# Single substitutions in a minibinder against a Vibrio DUF3990 domain-containing protein

Target, a DUF3990 domain-containing protein from Vibrio, or one domain of it: MSKIFYHGSDDYLPPGTKLRNCVDYEGKWGAAGFYRGLEYHRPNKFTAHKDSVFLVKELEDLEYAGGGEEYTFLVVPKGDVTKHDMYWSTKVTELMDSGFCVESDVVKEAALKYWSGEASEAPAWEYMCKEAIVLRVFDWDVDSSLIKDARTVLEQKKILRREQTLCPS

Starting minibinder, 72 residues: MYNKINFKGKTELEIVIVHRSYLFSLAEQGYSKEEQYRKLAEFAERAYEQTGILKFKKLSERLAALSSFLRR

The two are predicted to dock like this:
Amino acid sequence: MSKIFYHGSDDYLPPGTKLRNCVDYEGKWGAAGFYRGLEYHRPNKFTAHKDSVFLVKELEDLEYAGGGEEYTFLVVPKGDVTKHDMYWSTKVTELMDSGFCVESDVVKEAALKYWSGEASEAPAWEYMCKEAIVLRVFDWDVDSSLIKDARTVLEQKKILRREQTLCPS
Amino acid sequence: MYNKINFKGKTELEIVIVHRSYLFSLAEQGYSKEEQYRKLAEFAERAYEQTGILKFKKLSERLAALSSFLRR
Repeated sequence: MSKIFYHGSDDYLPPGTKLRNCVDYEGKWGAAGFYRGLEYHRPNKFTAHKDSVFLVKELEDLEYAGGGEEYTFLVVPKGDVTKHDMYWSTKVTELMDSGFCVESDVVKEAALKYWSGEASEAPAWEYMCKEAIVLRVFDWDVDSSLIKDARTVLEQKKILRREQTLCPS
Repeated sequence: MYNKINFKGKTELEIVIVHRSYLFSLAEQGYSKEEQYRKLAEFAERAYEQTGILKFKKLSERLAALSSFLRR
């Protein structure tokens, strides 16, 4: 079964759009420690950041994954998807900013944990693929309101079940 | 301390990286997700106030909405 993910973009993307990397991530991120450190240590089997579409499963992770900020889309990846904890990409930047060179063992270790998909104690997952298909735009006003309403209904149902259990009439 | 960072002179990317580091710091301190996003929204708002970079205003608003959605 296909899994649905979120993808951020500065451009509106109609349903059916085939997403491939069209962002100059080297230009955008090339000076950053995470980009330099992760790409230096990337095993051959993984797609380079510059060639990737970035996805998240949770809306709260969207703000930290690649892509744009203007729109949020529901998408389905096409082909292989790899999973990476952004804790390790942040660690690589922190290490390099503190003076460790990219070749150092501590940078290499953090980079390889990112590529291997190792979970930190509080993971923030990003997903990488070469291509994804846009299903629709996520409407923050409507869709978030619908999620909030569904949670309210579930809470009311819990109260109702508790009252039936405690005070069967 | 993250709540005392001077954003003047920092690039957009540098601020994003520090903001992400703050997320992991809050998680390590054991804050609830609601509290994490509220504090991260306040960070982004201060970044907007000091830099004028609209991205951080939008980020603050989204994080505040997520925090409100996750209220206990």

Binder helix 1 lies against target Tyr64 and a helical stretch from Met86 to Glu94. Binder helix 3 follows an acidic surface formed by target Glu60, Glu63, Glu69 and Glu70, and reaches Trp140 and Lys148. All structures and outcomes described here are computed, and none is measured.

## 1. Leucine 59 to alanine

The leucine 59 to alanine mutant should bind the target more avidly than the starting design. Both side chains, on binder helix 3, rest against target Glu63. Alanine may suit this spot because it keeps the contact while placing less nonpolar bulk beside a charged group. This variant becomes the working design.

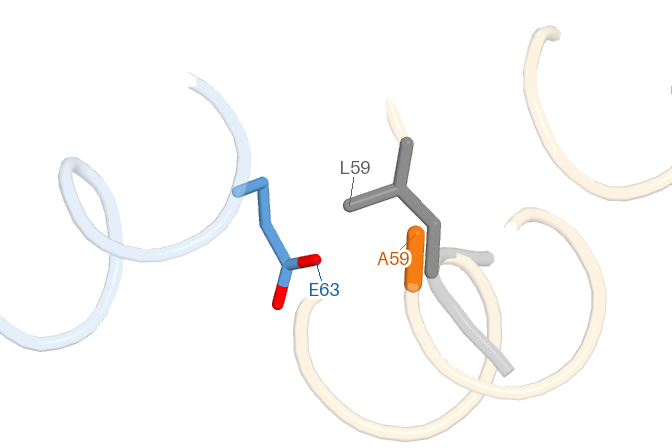
Leucine 59 to alanine beside target Glu63, with the old side chain gray, the new one orange and target residues blue. These views use one predicted model apiece and draw its polar contacts as dashes; the discussion ignores those that don't recur across predictions.

## 2. Phenylalanine 24 to glutamine

The interaction between the target and the phenylalanine 24 to glutamine variant is predicted to suffer greatly. On binder helix 1, Phe24 contacts target Met86, Tyr87, Thr90 and Ala124. Glutamine keeps only Tyr87 of these, adding contact with target Ala122 and a hydrogen bond to its backbone.

Binder Arg20 and Ser21 lose their hydrogen bonds to the target's Tyr64 backbone and Glu94, respectively. The new polar contact appears to be poor compensation, and Phe24 stays.

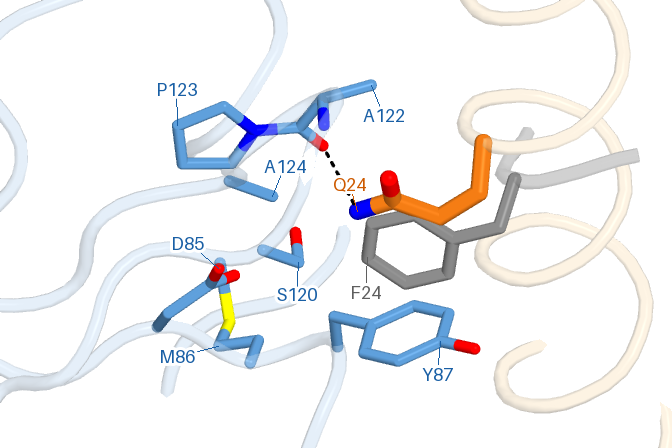
Phenylalanine 24 to glutamine, with target Met86, Tyr87, Ala122 and Ala124.

## 3. Phenylalanine 24 to methionine

This round concerns phenylalanine 24 to methionine: predicted binding worsens sharply. No reliable pose emerges, so the new contacts are unknown. Methionine is nonpolar but flexible, which suggests that hydrophobicity alone cannot replace the flat ring. The substitution is dropped.

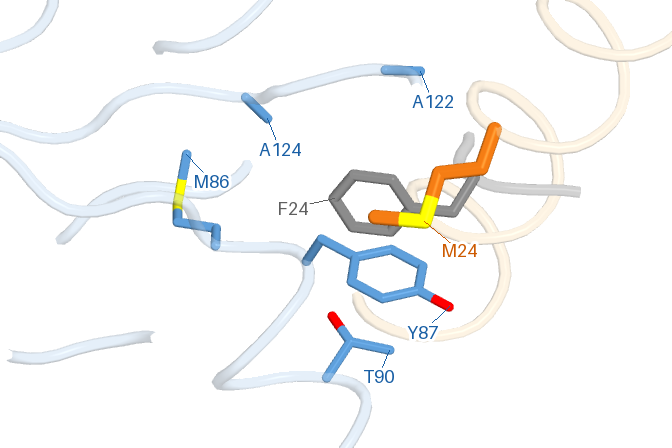
Phenylalanine 24 to methionine, with target Met86, Tyr87, Thr90 and Ala124.

## 4. Phenylalanine 24 to asparagine

The phenylalanine 24 to asparagine mutant should bind less avidly than the working design. Asparagine reaches only target Tyr87. Binder Arg20 gains contact with target Met86 but loses its hydrogen bond to the Tyr64 backbone. Lost ring packing is a likely cause, although the contacts do not explain why asparagine costs less than glutamine. Phe24 is retained.

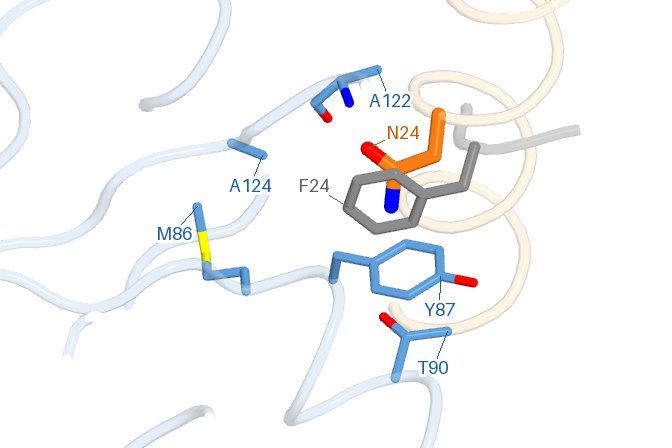
Phenylalanine 24 to asparagine, with target Met86, Tyr87, Thr90 and Ala124.

## 5. Isoleucine 17 to leucine

The target's interaction with the isoleucine 17 to leucine variant is expected to be essentially unaffected. The pose shifts, and this helix 1 side chain leaves target Thr93 for Phe34. One nonpolar contact seems to stand in for another. The working design keeps Ile17.

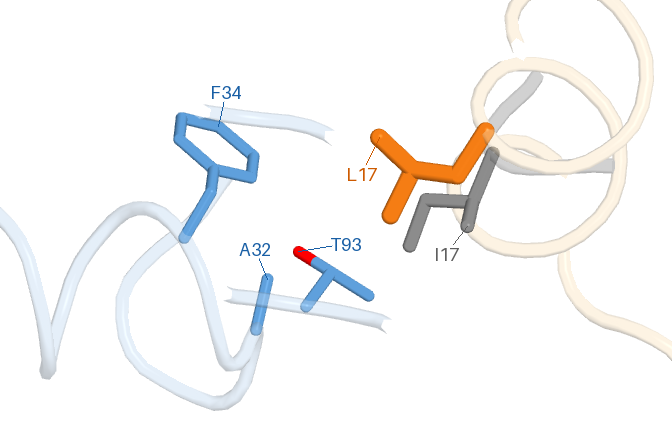
Isoleucine 17 to leucine, with target Ala32, Phe34 and Thr93.

## 6. Phenylalanine 24 to valine

For phenylalanine 24 to valine, modelled binding worsens greatly. The variant cannot be placed on the target with confidence. A short, branched side chain probably cannot cover the surface from target Met86 to Ala124 as the ring does, and valine is not adopted.

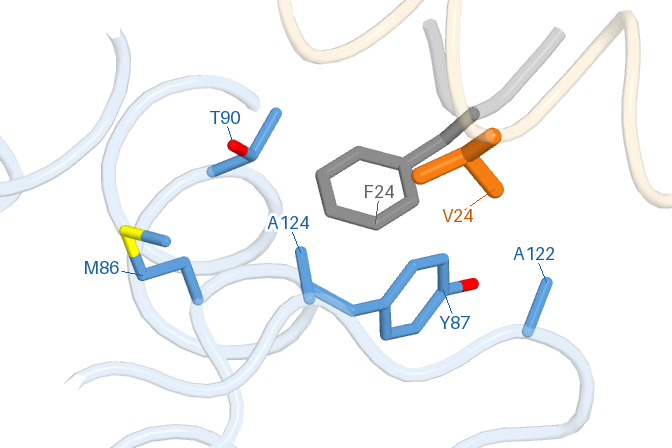
Phenylalanine 24 to valine, with target Met86, Tyr87, Thr90 and Ala124.

## 7. Leucine 40 to tyrosine

The leucine 40 to tyrosine mutant should bind less avidly than the working design. Leu40, on binder helix 2, only grazes target Tyr64, whereas tyrosine presses against target Glu63 in a shifted pose.

New contacts form, including binder Phe24 with target Tyr64, but binder His19, Lys55 and Ala59 lose their packing against target Tyr64, Glu69 and Glu63, respectively. The larger side chain may push the binder out of its preferred seating. Leu40 stays.

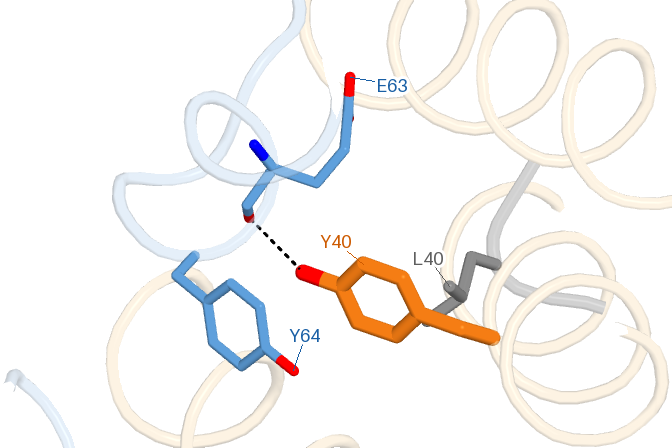
Leucine 40 to tyrosine, with target Glu63 and Tyr64.

## 8. Phenylalanine 24 to glycine

The interaction with the phenylalanine 24 to glycine variant is predicted to suffer severely. Its placement is uncertain, but glycine has no side chain to offer the patch around target Met86 and Tyr87, and it may also loosen binder helix 1. The working design is unchanged.

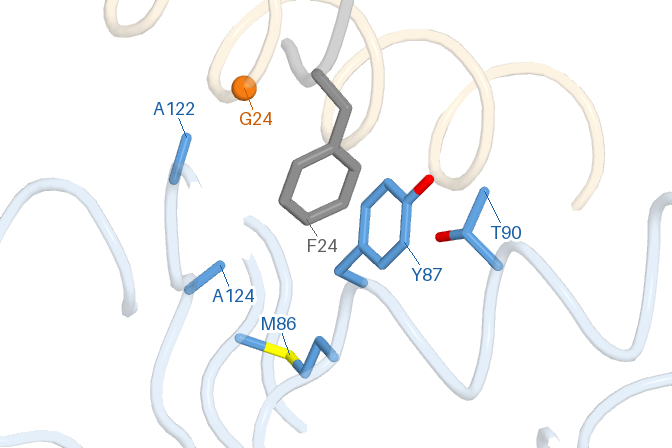
Phenylalanine 24 to glycine, with target Met86, Tyr87, Thr90 and Ala124.

## 9. Arginine 20 to phenylalanine

Here the substitution is arginine 20 to phenylalanine: computed binding worsens greatly. Arg20, on binder helix 1, lies along target Tyr64 and hydrogen bonds to its backbone and to target Ser89. The variant has no dependable pose. A phenyl ring cannot donate these hydrogen bonds, which plausibly accounts for the loss. Arg20 is retained.

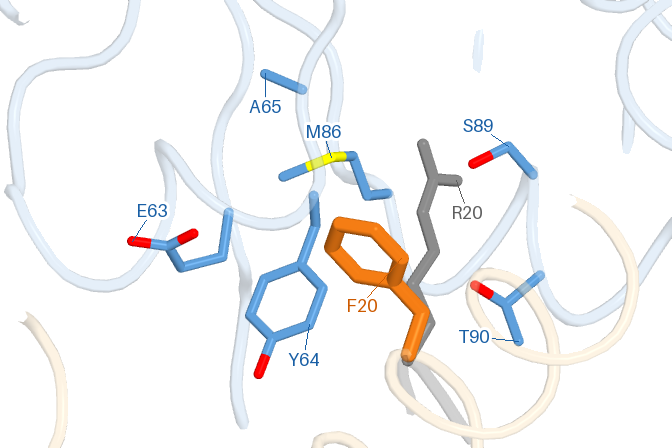
Arginine 20 to phenylalanine, overlaid on the earlier design's pose, with target Tyr64, Met86, Ser89 and Thr90.

## 10. Histidine 19 to serine

The histidine 19 to serine mutant should bind about as well as the working design. His19, on binder helix 1, rests on target Tyr64, while serine merely brushes target Gly66. As the pose shifts, binder Arg62 loses its salt bridge to target Glu63, but binder Glu28 gains a hydrogen bond to target Tyr87 and binder Val16 meets Gly66. The gains and losses may roughly cancel, and His19 stays.

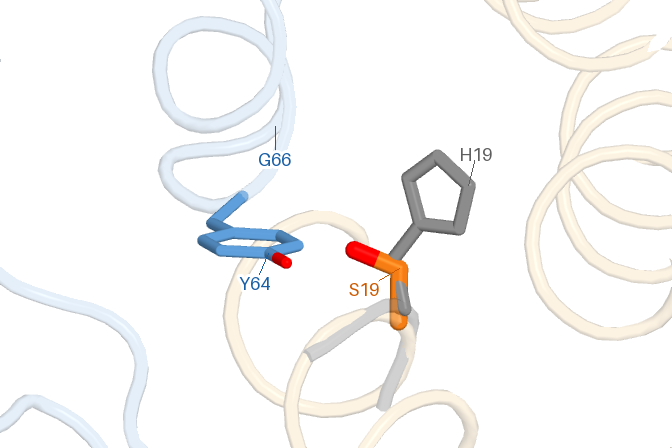
Histidine 19 to serine, with target Tyr64 and Gly66.

## 11. Lysine 58 to arginine

The interaction between the target and the lysine 58 to arginine variant is predicted to benefit. This helix 3 position keeps its salt bridge to target Glu70 and now also lies against target Glu69. Arginine's longer reach and broad charged group probably fit the acidic pair better. Arg58 joins Ala59 in the working design.

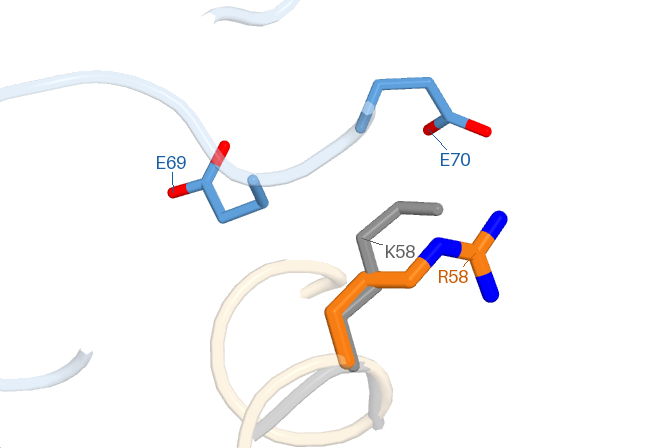
Lysine 58 to arginine, with target Glu69 and Glu70.

## 12. Serine 32 to isoleucine

With serine 32 to isoleucine, predicted binding worsens sharply. Ser32 sits in the loop between binder helices 1 and 2 and makes no consistent target contact, and the variant's pose is unresolved. The contacts therefore offer no explanation, though a branched, nonpolar residue might disturb the turn. Ser32 is kept.

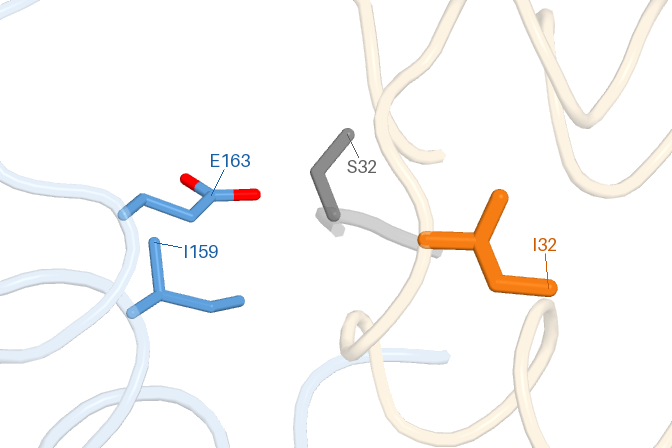
Serine 32 to isoleucine, overlaid on the earlier design's pose, with target Ile159 and Glu163.

## 13. Leucine 40 to lysine

The leucine 40 to lysine mutant should bind far less avidly than the working design. Like leucine, lysine scarcely meets target Tyr64, yet the pose shifts. Binder His19 loses contact with Tyr64, and binder Arg58 with target Glu69, although binder Glu12 also moves clear of that glutamate's like charge. Taken with the tyrosine result, this suggests that Leu40 helps position the binding helices. It is retained.

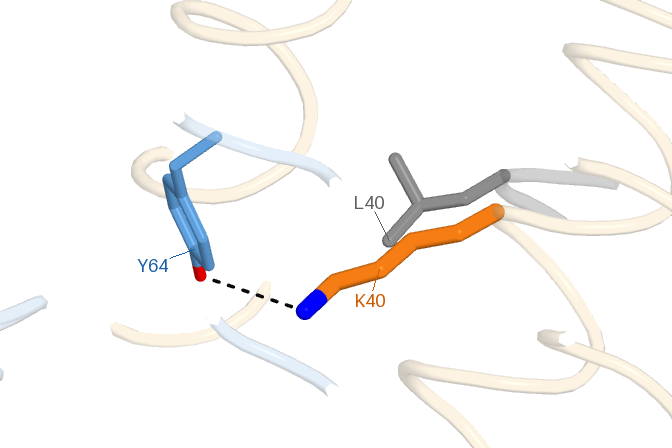
Leucine 40 to lysine, with target Tyr64.

## 14. Leucine 23 to lysine

The interaction with the leucine 23 to lysine variant is expected to suffer greatly. Leu23, on binder helix 1, sits against target Tyr64. In a different pose, lysine instead forms a salt bridge with target Glu63 and a hydrogen bond to the target's Gly67 backbone. These apparently cannot make up for the original nonpolar packing and orientation, and Leu23 stays.

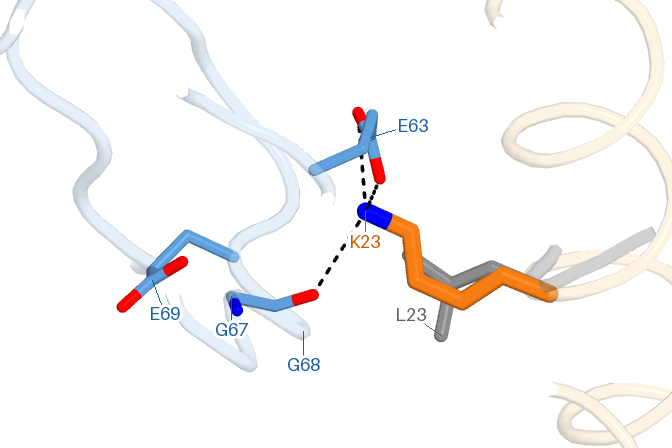
Leucine 23 to lysine, with the old binder overlaid on the new pose, beside target Glu63, Gly67, Gly68 and Glu69.

## 15. Alanine 65 to leucine

This round concerns alanine 65 to leucine: predicted binding improves. Ala65, on binder helix 3, rests against target Trp140, whereas leucine only skims Trp140 and Ser144, so its own contacts do not explain the gain.

Nearby, binder Arg58 gains packing against target Glu70, and binder Arg62 trades packing against target Glu63 for Trp140. Binder Tyr37 loses a hydrogen bond to target Glu60, and binder Phe69 leaves Trp140. The benefit may come from this rearrangement, and Leu65 is carried forward.

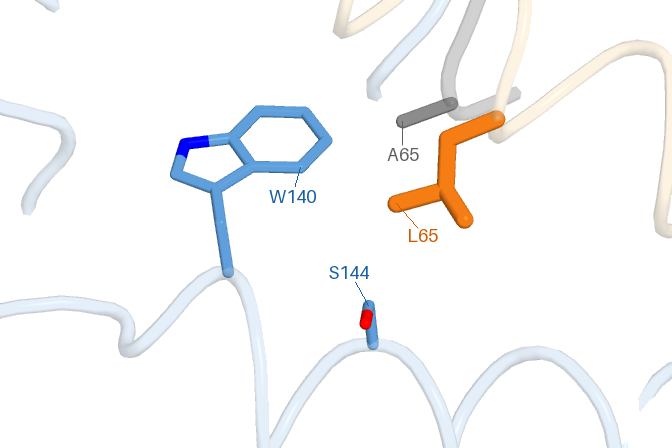
Alanine 65 to leucine, with target Trp140 and Ser144.

## The resulting design

The best design combines lysine 58 to arginine, leucine 59 to alanine and alanine 65 to leucine, all on helix 3. It is predicted to bind far better than the starting design, and its interface is modelled with confidence.

Final sequence: MYNKINFKGKTELEIVIVHRSYLFSLAEQGYSKEEQYRKLAEFAERAYEQTGILKFKRASERLALLSSFLRR

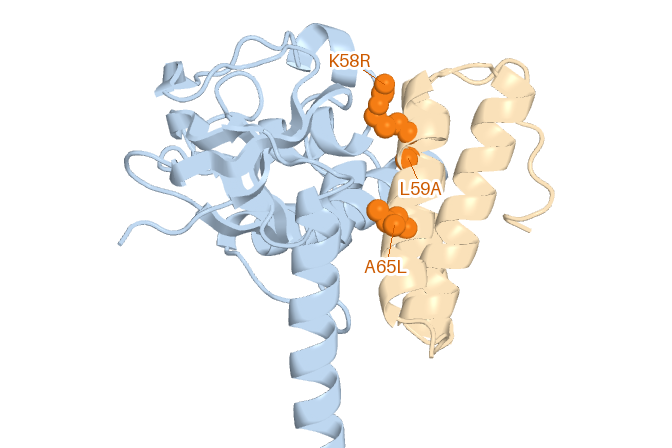
The whole final complex, with the target pale blue, the binder pale orange and the substituted binder side chains Arg58, Ala59 and Leu65 as orange spheres.

## What the target asks of a binder

On binder helix 1, the predictions favor an aromatic Phe24 against target Met86, Tyr87, Thr90 and Ala124, a hydrogen-bonding Arg20 at target Tyr64 and Ser89, and a nonpolar Leu23 against Tyr64. Binder positions 17 and 19 appear more forgiving, accepting leucine and serine, respectively.

On helix 3, they favor arginine over lysine at 58, facing target Glu69 and Glu70, a small alanine at 59 beside target Glu63, and leucine over alanine at 65. Binder Lys55 and Arg62 supply further salt bridges, and Leu66 and Phe69 add packing, although these positions are untested.

The predictions argue against replacing the binder's ring at 24 with a smaller, polar or flexible side chain, removing the hydrogen bond donors at 20, or putting lysine at 23, even when it gains a salt bridge. They also favor keeping binder Leu40 and Ser32, where substitutions can be costly despite little or no direct contact with the target.